# Side-chain substitutions in a minibinder for Proteasome chaperone 1

Our target was Proteasome chaperone 1 from Saccharomycetaceae.

Target sequence: MLFKQWNDLPEPKHLLDLPEISKNLQSLEVCPVPKVEFPQDLDVPQYSTAVITTKIMNPLFPKNLLQLTSIGEIKTTLTVKSPSLPQSSGKHSWNYDENFPNEVDPDQKNDTADETVYGFSFPIYSFGKTLLFSMEENFISISPIFGNMISRSIISQLAQFSPDIIVIGTSDKIASMKVMTENECTLQPPEFITGFIGSVLTQLIVGPSKGLKFKCLVAPSEGPNGFEKLSLSDMGSLVDLCGQWLGFEPSRYSEECYRLWRCDSAAIGAQSGLYI

Starting minibinder: SAFDKLFNEHIEWAEKNGDYEFIYNIASQFIFLDEGLKKTEELAKKYKGTDLGKKLKRLIKAIKKLRKQSS

Backbone model:
Amino acid sequence: MLFKQWNDLPEPKHLLDLPEISKNLQSLEVCPVPKVEFPQDLDVPQYSTAVITTKIMNPLFPKNLLQLTSIGEIKTTLTVKSPSLPQSSGKHSWNYDENFPNEVDPDQKNDTADETVYGFSFPIYSFGKTLLFSMEENFISISPIFGNMISRSIISQLAQFSPDIIVIGTSDKIASMKVMTENECTLQPPEFITGFIGSVLTQLIVGPSKGLKFKCLVAPSEGPNGFEKLSLSDMGSLVDLCGQWLGFEPSRYSEECYRLWRCDSAAIGAQSGLYI
Amino acid sequence: SAFDKLFNEHIEWAEKNGDYEFIYNIASQFIFLDEGLKKTEELAKKYKGTDLGKKLKRLIKAIKKLRKQSS
């Protein structure tokens, strides 16, 4: 019987997503379980809309048109007990990268209680009356539990004041863009959404916060998480629907989105591959 | 139930197509649910001794540890 190994994410340039950390954690007998802390002083009920997406969708939120404000962060910690990481307990080893083969040498702090602690933080943004959660998905290579606990934390908070929820993601298991809501969210095999966005949808459709109102856009994609490639046609559909749902002025919004994706706005109708 | 149908149909498709990474991803998606954990335990038993079975077992242990801590 053949099956694929755990899906490796492309090596990120971020300090918080190191290949050696991922490899060491994958060698553990038990998947590591993180602690996830949502900011306690965040006044979330003032917002009427929440957008949940991943970093690849950042061009849909152009800073030049939006007054994006960092209003807090989701803090995560992962504590791993010795001796499962003796080789890496005193070091960071994100120094090997296939794009940068030379070693970069930042040191990890000492293991003070036979434990190694890894910290990851995810900013929360706002613009107008909208919250924006745009997550880097490379934490999935650390543990699928990470994505699930972060999505549970976000949805649990949103359930307290029930904003309009917009979810934007990708899948390599769909042939065409899907629009899903709390009332229409069927998937026929092999149609499926995995990763962080899949975890968010699970919380909204099946989890204890079932019944929250949401709209979800899922675009077909190719390539590894964090480096997904989308067609120009699907990019156009995302811009049109996202702009409509959030009330952006269509021509200025689309022009800025395509500028960030390095697309000429005159090419919106052209069938050309645009890969992010 | 609708969840049982969704889960079982996707697992059957993945098994028919030999896509065992997809089986792991489906299980990972739902393991926080009581029904998802039960189905993942059945899959871990079915694939005992394989790389998939080992990965599923690691996942199950993590969820049980988490439930014990948050009881």
């Amino acid at each position: 019987m053949l099956f694929k190994q755990w899906n490796d994410l492309p090596e990120p340039k971020h300090l918080l997503d190191l290949p050696e950390i991922s490899k060491n954690l994958q060698s553990l007998e038990v998947c590591p379980v993180p602690k996830v802390e949502f900011p306690q002083d965040l006044d979330v009920p003032q917002y009427s809309t929440a957008v949940i997406t991943t970093k690849i969708m950042n061009p849909l939120f152009p800073k030049n048109l939006l007054q994006l404000t960092s209003i807090g962060e989701i803090k995560t910690t992962l504590t791993v007990k010795s001796p499962s990481l003796p080789q890496s307990s005193g070091k960071h080893s994100w120094n090997y990268d296939e794009n940068f083969p030379n070693e970069v040498d930042p040191d990890q702090k000492n293991d003070t209680a036979d434990e190694t602690v890894y910290g990851f933080s995810f900013p929360i943004y706002s613009f107008g009356k909208t919250l924006l959660f745009s997550m880097e998905e490379n934490f999935i290579s650390i543990s699928p539990i990470f994505g699930n606990m972060i999505s549970r934390s976000i949805i649990s908070q949103l359930a307290q004041f029930s904003p309009d929820i917009i979810v934007i993601g990708t899948s390599d298991k769909i042939a065409s863009m899907k629009v899903m809501t709390e009332n229409e969210c069927t998937l026929q095999p092999p149609e499926f959404i995995t990763g962080f966005i899949g975890s968010v949808l699970t919380q909204l459709i099946v989890g204890p916060s079932k019944g929250l109102k949401f709209k979800c856009l899922v675009a077909p994609s190719e390539g590894p998480n964090g480096f997904e490639k989308l067609s120009l046609s699907d990019m156009g559909s995302l811009v049109d629907l996202c702009g409509q749902w959030l009330g952006f002025e269509p021509s200025r919004y689309s022009e800025e989105c395509y500028r960030l994706w390095r697309c000429d706005s005159a090419a919106i109708g052209a069938q050309s591959g645009l890969y992010i | 139930s609708a969840f049982d149908k969704l889960f079982n149909e996707h697992i059957e498709w993945a098994e028919k197509n030999g896509d065992y990474e997809f089986i792991y991803n489906i299980a990972s998606q739902f393991i926080f649910l009581d029904e998802g954990l039960k189905k993942t335990e059945e899959l871990a038993k079915k694939y005992k001794g394989t790389d998939l079975g080992k990965k599923l077992k690691r996942l199950i242990k993590a969820i049980k540890k988490l439930r014990k801590q948050s009881s």

All the structures and outcomes here came from computation, and none was measured in an experiment.

## Leu6→Met/Phe22→Met

Our first candidate, Leu6→Met/Phe22→Met, left predicted affinity about unchanged. In the binder's first helix, Leu6 had only grazed target Leu187, and methionine found no steady partner. In the second helix, Phe22 had rested against target Lys173, Pro190 and Phe192, whereas Met22 reached only Pro190. The starting design stayed as our template, the best design so far.

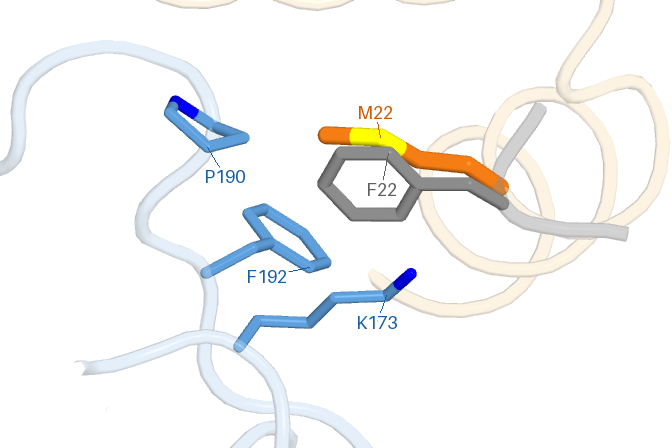
Phe22→Met beside target Lys173, Pro190 and Phe192, with the old side chain gray, the new one orange and target residues blue. Only one of the repeated predictions is pictured each time, with dashes for its possible hydrogen bonds; some don't hold up in repeat predictions, and the text doesn't count them.

## Glu9→Ile/Arg58→Ile/Ala62→Val

Glu9→Ile/Arg58→Ile/Ala62→Val was predicted to impair binding. Arg58, in the binder's fourth helix, had hydrogen-bonded to the target backbone at Leu25, Leu28 and Cys31. Isoleucine has no side-chain donor, and it merely touched target Gln26. Ile9 and Val62 added contacts with target Pro189 and Ile145, respectively, but the binder shifted position. The lost hydrogen bonds were a plausible cause, and we kept the template.

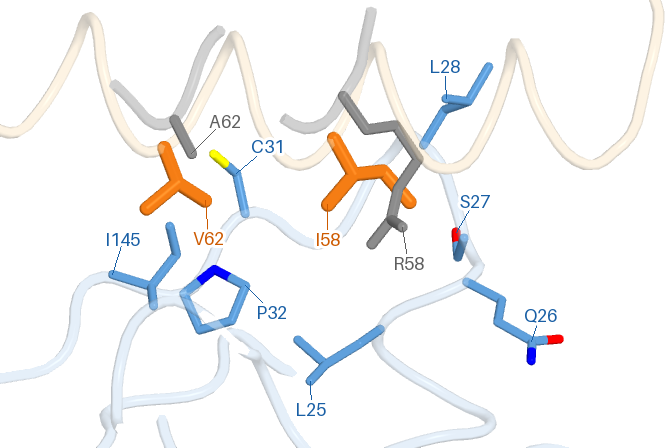
Arg58→Ile/Ala62→Val with target residues including Leu25, Gln26, Leu28, Cys31 and Ile145.

## His10→Trp/Tyr24→Phe/Phe32→Arg

By the score, His10→Trp/Tyr24→Phe/Phe32→Arg was far inferior. Trp10, in the first helix, kept most of histidine's contacts but lost target Leu187, while Phe24 touched target Pro144 as tyrosine had. Now consider binder loop position 32. Phenylalanine had covered target Ile145, Asn148, Met149 and Arg152. Arginine lost both hydrophobic partners and brought a positive charge close to Arg152, so repulsion may have contributed.

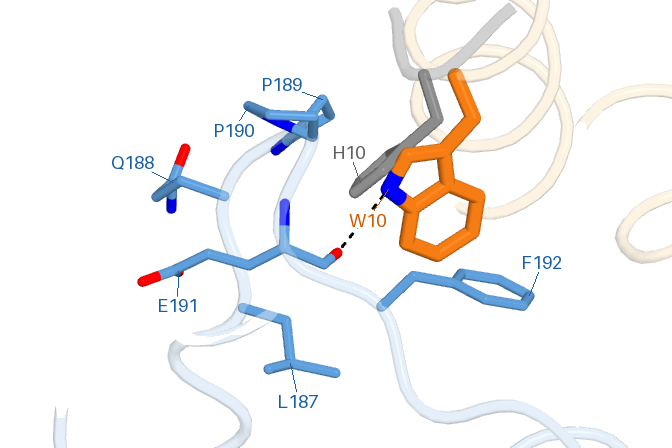
His10→Trp against the target loop from Leu187 to Phe192.

## His10→Thr/Tyr20→Phe/Phe32→Leu

Predicted affinity hardly moved with His10→Thr/Tyr20→Phe/Phe32→Leu. His10 had lain along target Leu187, Pro189, Pro190 and Phe192 and hydrogen-bonded to the Glu191 backbone. The smaller threonine retained only Phe192, and the contacts did not explain why this cost so little. Binder position 20 had no steady partner either way, and Leu32 preserved all of phenylalanine's contacts except target Ile145. The template stood.

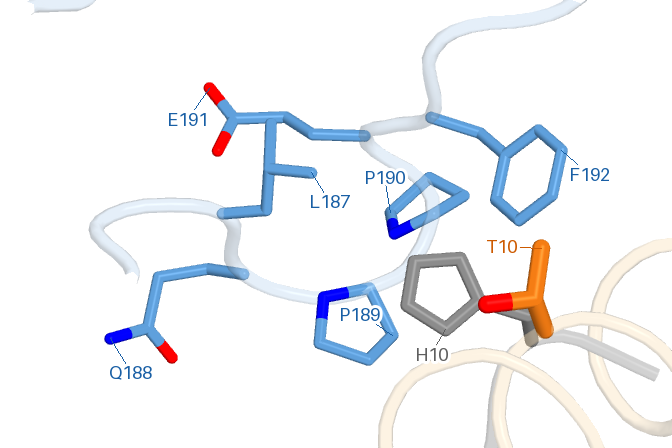
His10→Thr near target Leu187, Pro189, Pro190, Glu191 and Phe192.

## Gln29→Asn/Phe32→Gln

Gln29→Asn/Phe32→Gln was predicted to improve binding, and it became the template. In the binder's second helix, Gln29 had hydrogen-bonded to target Ser199 and the Gly198 backbone. Asparagine, one carbon shorter, bonded to Thr202 and the Ser199 backbone while still lying against Phe192 and Gly198. Binder Gln32 gave up hydrophobic contacts but hydrogen-bonded to target Gln203. Either amide, or both, may have fitted this polar stretch of target helix better.

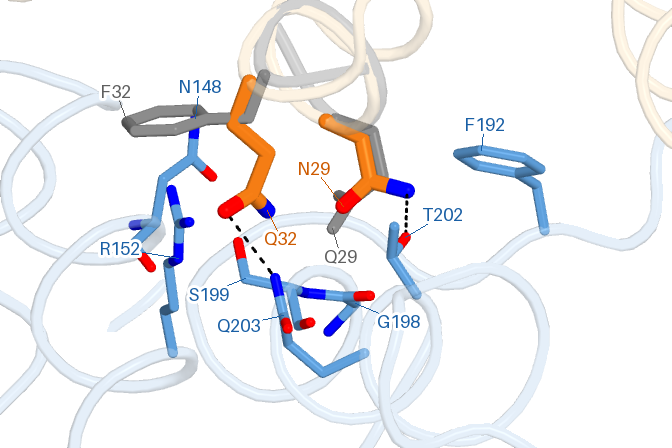
Gln29→Asn/Phe32→Gln with target Asn148, Arg152, Phe192, Gly198, Ser199, Thr202 and Gln203.

## Gln32→Met/Lys54→Arg/Ser70→Glu

Gln32→Met/Lys54→Arg/Ser70→Glu proved superior by the score. Met32 surrendered the bond to target Gln203, but its flexible, nonpolar chain lay across Asn148, Met149 and Arg152. Near the end of the binder's fourth helix, Ser70 had made no steady contact, and glutamate now formed a salt bridge with target Arg152. Position 54 stayed clear of the target. The packing and charge pairing were the likely contributors, and all three substitutions entered the template.

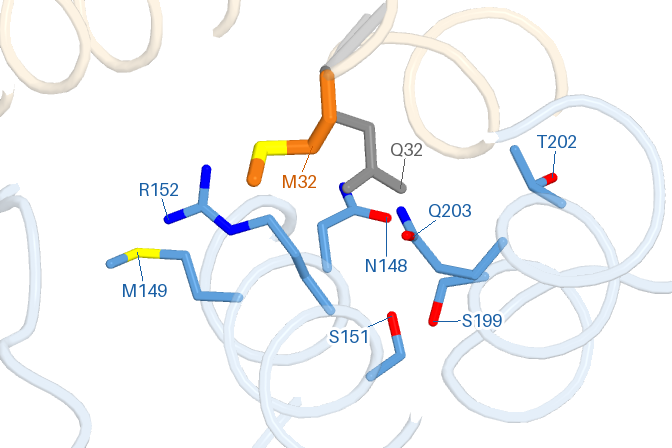
Gln32→Met among target residues including Asn148, Met149, Arg152 and Gln203.

## His10→Tyr/Leu33→Gln/Leu66→Gly

With His10→Tyr/Leu33→Gln/Leu66→Gly, predicted affinity was lower. Tyr10 kept the backbone bond to target Glu191 but slid off Leu187 and Pro190. Binder Gln33 put a polar group where leucine had touched target Thr202 and Val206. Binder Leu66 had packed against target Val33 and Met149, which glycine scarcely reached, and glycine also tends to destabilize helices. Any of the three could have been responsible.

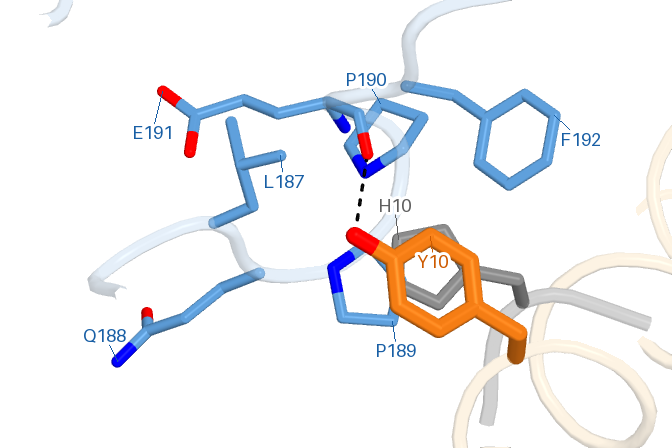
His10→Tyr alongside target Leu187, Gln188, Pro189, Pro190, Glu191 and Phe192.

## Glu9→Ile/His10→Asn/Ile26→Tyr

Glu9→Ile/His10→Asn/Ile26→Tyr was predicted to impair binding severely. Ile9 and Tyr26 kept their predecessors' partners, target Pro189 and Phe192, respectively. Asn10, however, only brushed the target loop, and binder Asn29 also lost Phe192. Recall that threonine had been tolerated at position 10, so a smaller side chain alone was an incomplete explanation. Threonine had at least retained Phe192, and here the bulky Tyr26 may also have disturbed that patch.

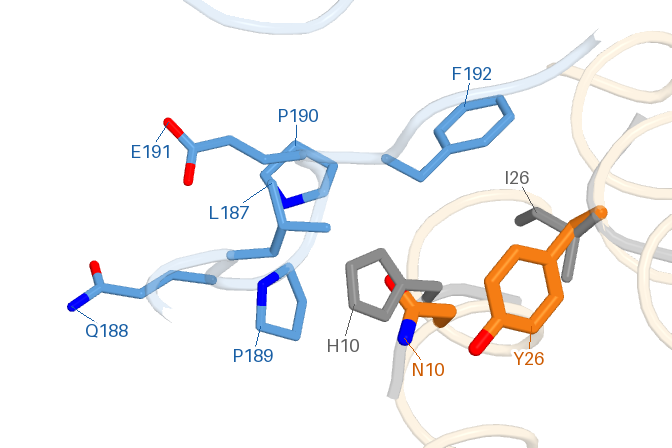
His10→Asn/Ile26→Tyr facing the target loop from Leu187 to Phe192.

## Asp19→Gln/Phe22→Met/Met32→Asp

The score did not separate Asp19→Gln/Phe22→Met/Met32→Asp from the template, which we retained. Neutralizing binder loop residue Asp19 removed its salt bridge to target Lys173, and Met22 lost Lys173 too, while keeping Pro190 and Phe192. Meanwhile, Asp32 traded contact with target Met149 for a salt bridge to Arg152 and a hydrogen bond to Gln203. Gains and losses may have cancelled.

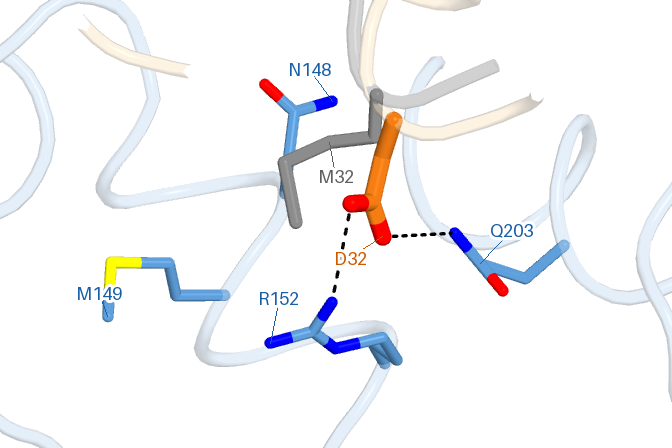
Met32→Asp with target Asn148, Met149, Arg152 and Gln203.

## Glu9→Leu/Glu70→Lys

Glu9→Leu/Glu70→Lys came out inferior by the score. Leu9 lay against target Pro189, just as glutamate had in the template. At binder position 70, the charge reversal replaced a salt bridge to target Arg152 with two neighboring positive charges. That seemed the likelier cause, although the loss of Glu9 could not be ruled out.

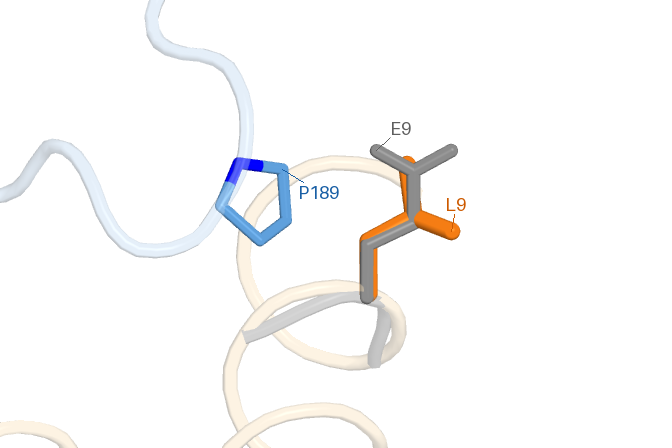
Glu9→Leu next to target Pro189.

## Leu6→Trp/Ser28→Tyr/Phe30→Gln

Predicted affinity fell with Leu6→Trp/Ser28→Tyr/Phe30→Gln. Trp6 gained contact with target Phe192 and a hydrogen bond to the Leu187 backbone, while Tyr28 added packing and a bond to the target Pro144 backbone. But Phe30, in the binder's second helix, had covered target Phe192, Thr202 and Val206. Glutamine offered only a hydrogen bond to Thr202, and binder Asn29 lost one to that same residue. The new polar contacts apparently could not replace the ring's hydrophobic packing.

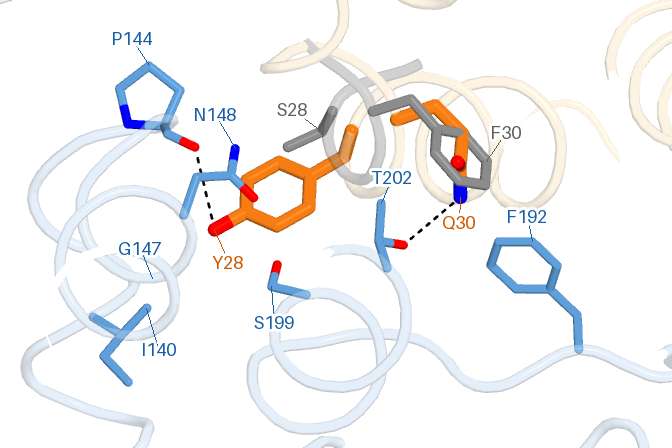
Ser28→Tyr/Phe30→Gln with target residues including Pro144, Asn148, Phe192 and Thr202.

## Met32→Val/Leu59→Phe/Lys61→Met

Met32→Val/Leu59→Phe/Lys61→Met was predicted to leave binding much as it was. The shorter Val32 held target Asn148 and Arg152 but lost Met149. In the binder's fourth helix, Phe59 added target Ile145 to leucine's contact with Pro144, whereas Met61 gave up lysine's contact with target Val30 and its salt bridge to target Glu29. The larger ring may have offset these losses. The template was unchanged.

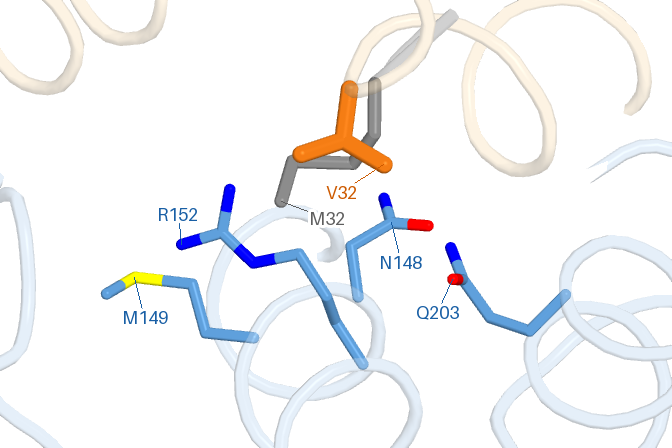
Met32→Val near target Asn148, Met149, Arg152 and Gln203.

## His10→Tyr/Tyr24→Phe/Met32→Trp

Predicted affinity was much lower for His10→Tyr/Tyr24→Phe/Met32→Trp. Tyr10 again lost target Leu187, and binder Trp13 came away from target Pro189. Phe24 made firmer contact with target Pro144. Trp32, despite its size, touched only target Asn148, abandoning Met149 and Arg152. Larger rings may have fitted poorly at positions 10 and 32, but Tyr24→Phe had also appeared in an earlier large drop, so it remained a suspect.

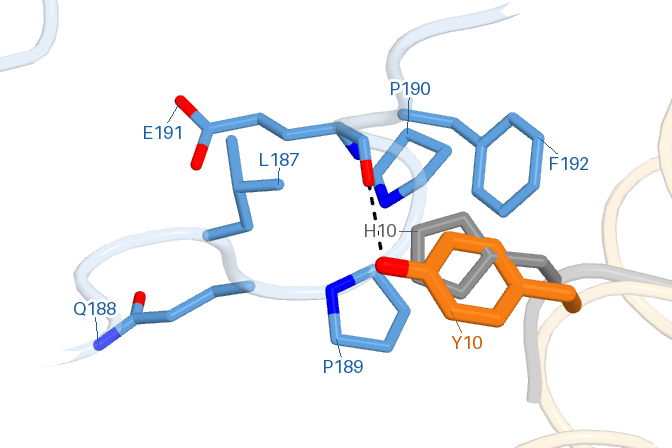
His10→Tyr with target Leu187, Gln188, Pro189, Pro190, Glu191 and Phe192.

## Asn25→Asp/Leu66→Glu/Glu70→Ser

Asn25→Asp/Leu66→Glu/Glu70→Ser was comparable to the template by the score and did not replace it. Binder Asp25 touched target Thr194 as asparagine had. Ser70 lost the salt bridge to target Arg152, but Glu66, one helical turn away, took it over while preserving leucine's contacts with target Val33 and Met149. This suggested that either position could supply the negative charge.

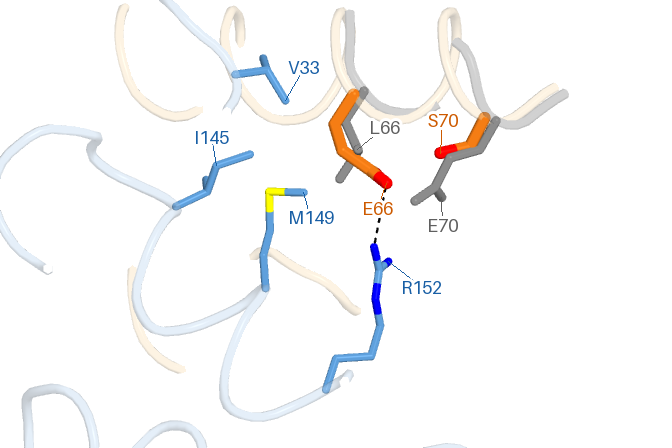
Leu66→Glu/Glu70→Ser with target Val33, Ile145, Met149 and Arg152.

## What the predictions favored

The best design came from the sixth candidate and differed from the start by Gln29→Asn/Phe32→Met/Lys54→Arg/Ser70→Glu. Its predicted affinity was higher than the starting design's, and its interface was modelled with confidence.

Final minibinder: SAFDKLFNEHIEWAEKNGDYEFIYNIASNFIMLDEGLKKTEELAKKYKGTDLGRKLKRLIKAIKKLRKQES

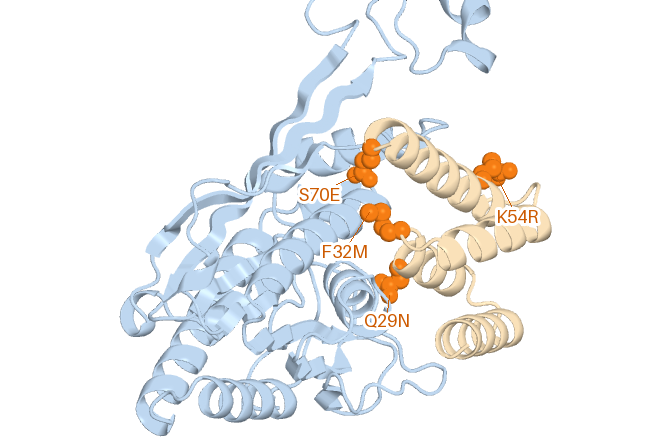
The final complex, with the target pale blue, the binder pale orange and the side chains that differ from the start as orange spheres.

So what did this target want? Because substitutions always came in groups, each lesson was an inference. Around target Pro189, Pro190 and Phe192, the predictions favored a ring-rich binder surface of His10, Trp13, Phe22 and Phe30, together with Ile26. Methionine was tolerated at 22 and threonine at 10, but every candidate with a larger ring at 10, a hydrophobic replacement for Glu9 or phenylalanine at 24 was inferior by the score.

Along the target helix from Gly198 to Val206, they favored a short hydrogen-bonding amide at binder position 29 and nonpolar side chains at 30 and 33. Binder position 32 accepted varied chemistry, with methionine in the best design, while arginine and tryptophan there accompanied large predicted losses.

In the binder's fourth helix, they favored keeping Arg58 to hydrogen-bond with the target backbone, and a side chain at 66 long enough to reach target Val33 and Met149. Finally, they favored an acidic partner for target Arg152, at binder position 70 or alternatively 66 or 32, and avoiding any positive charge beside that arginine.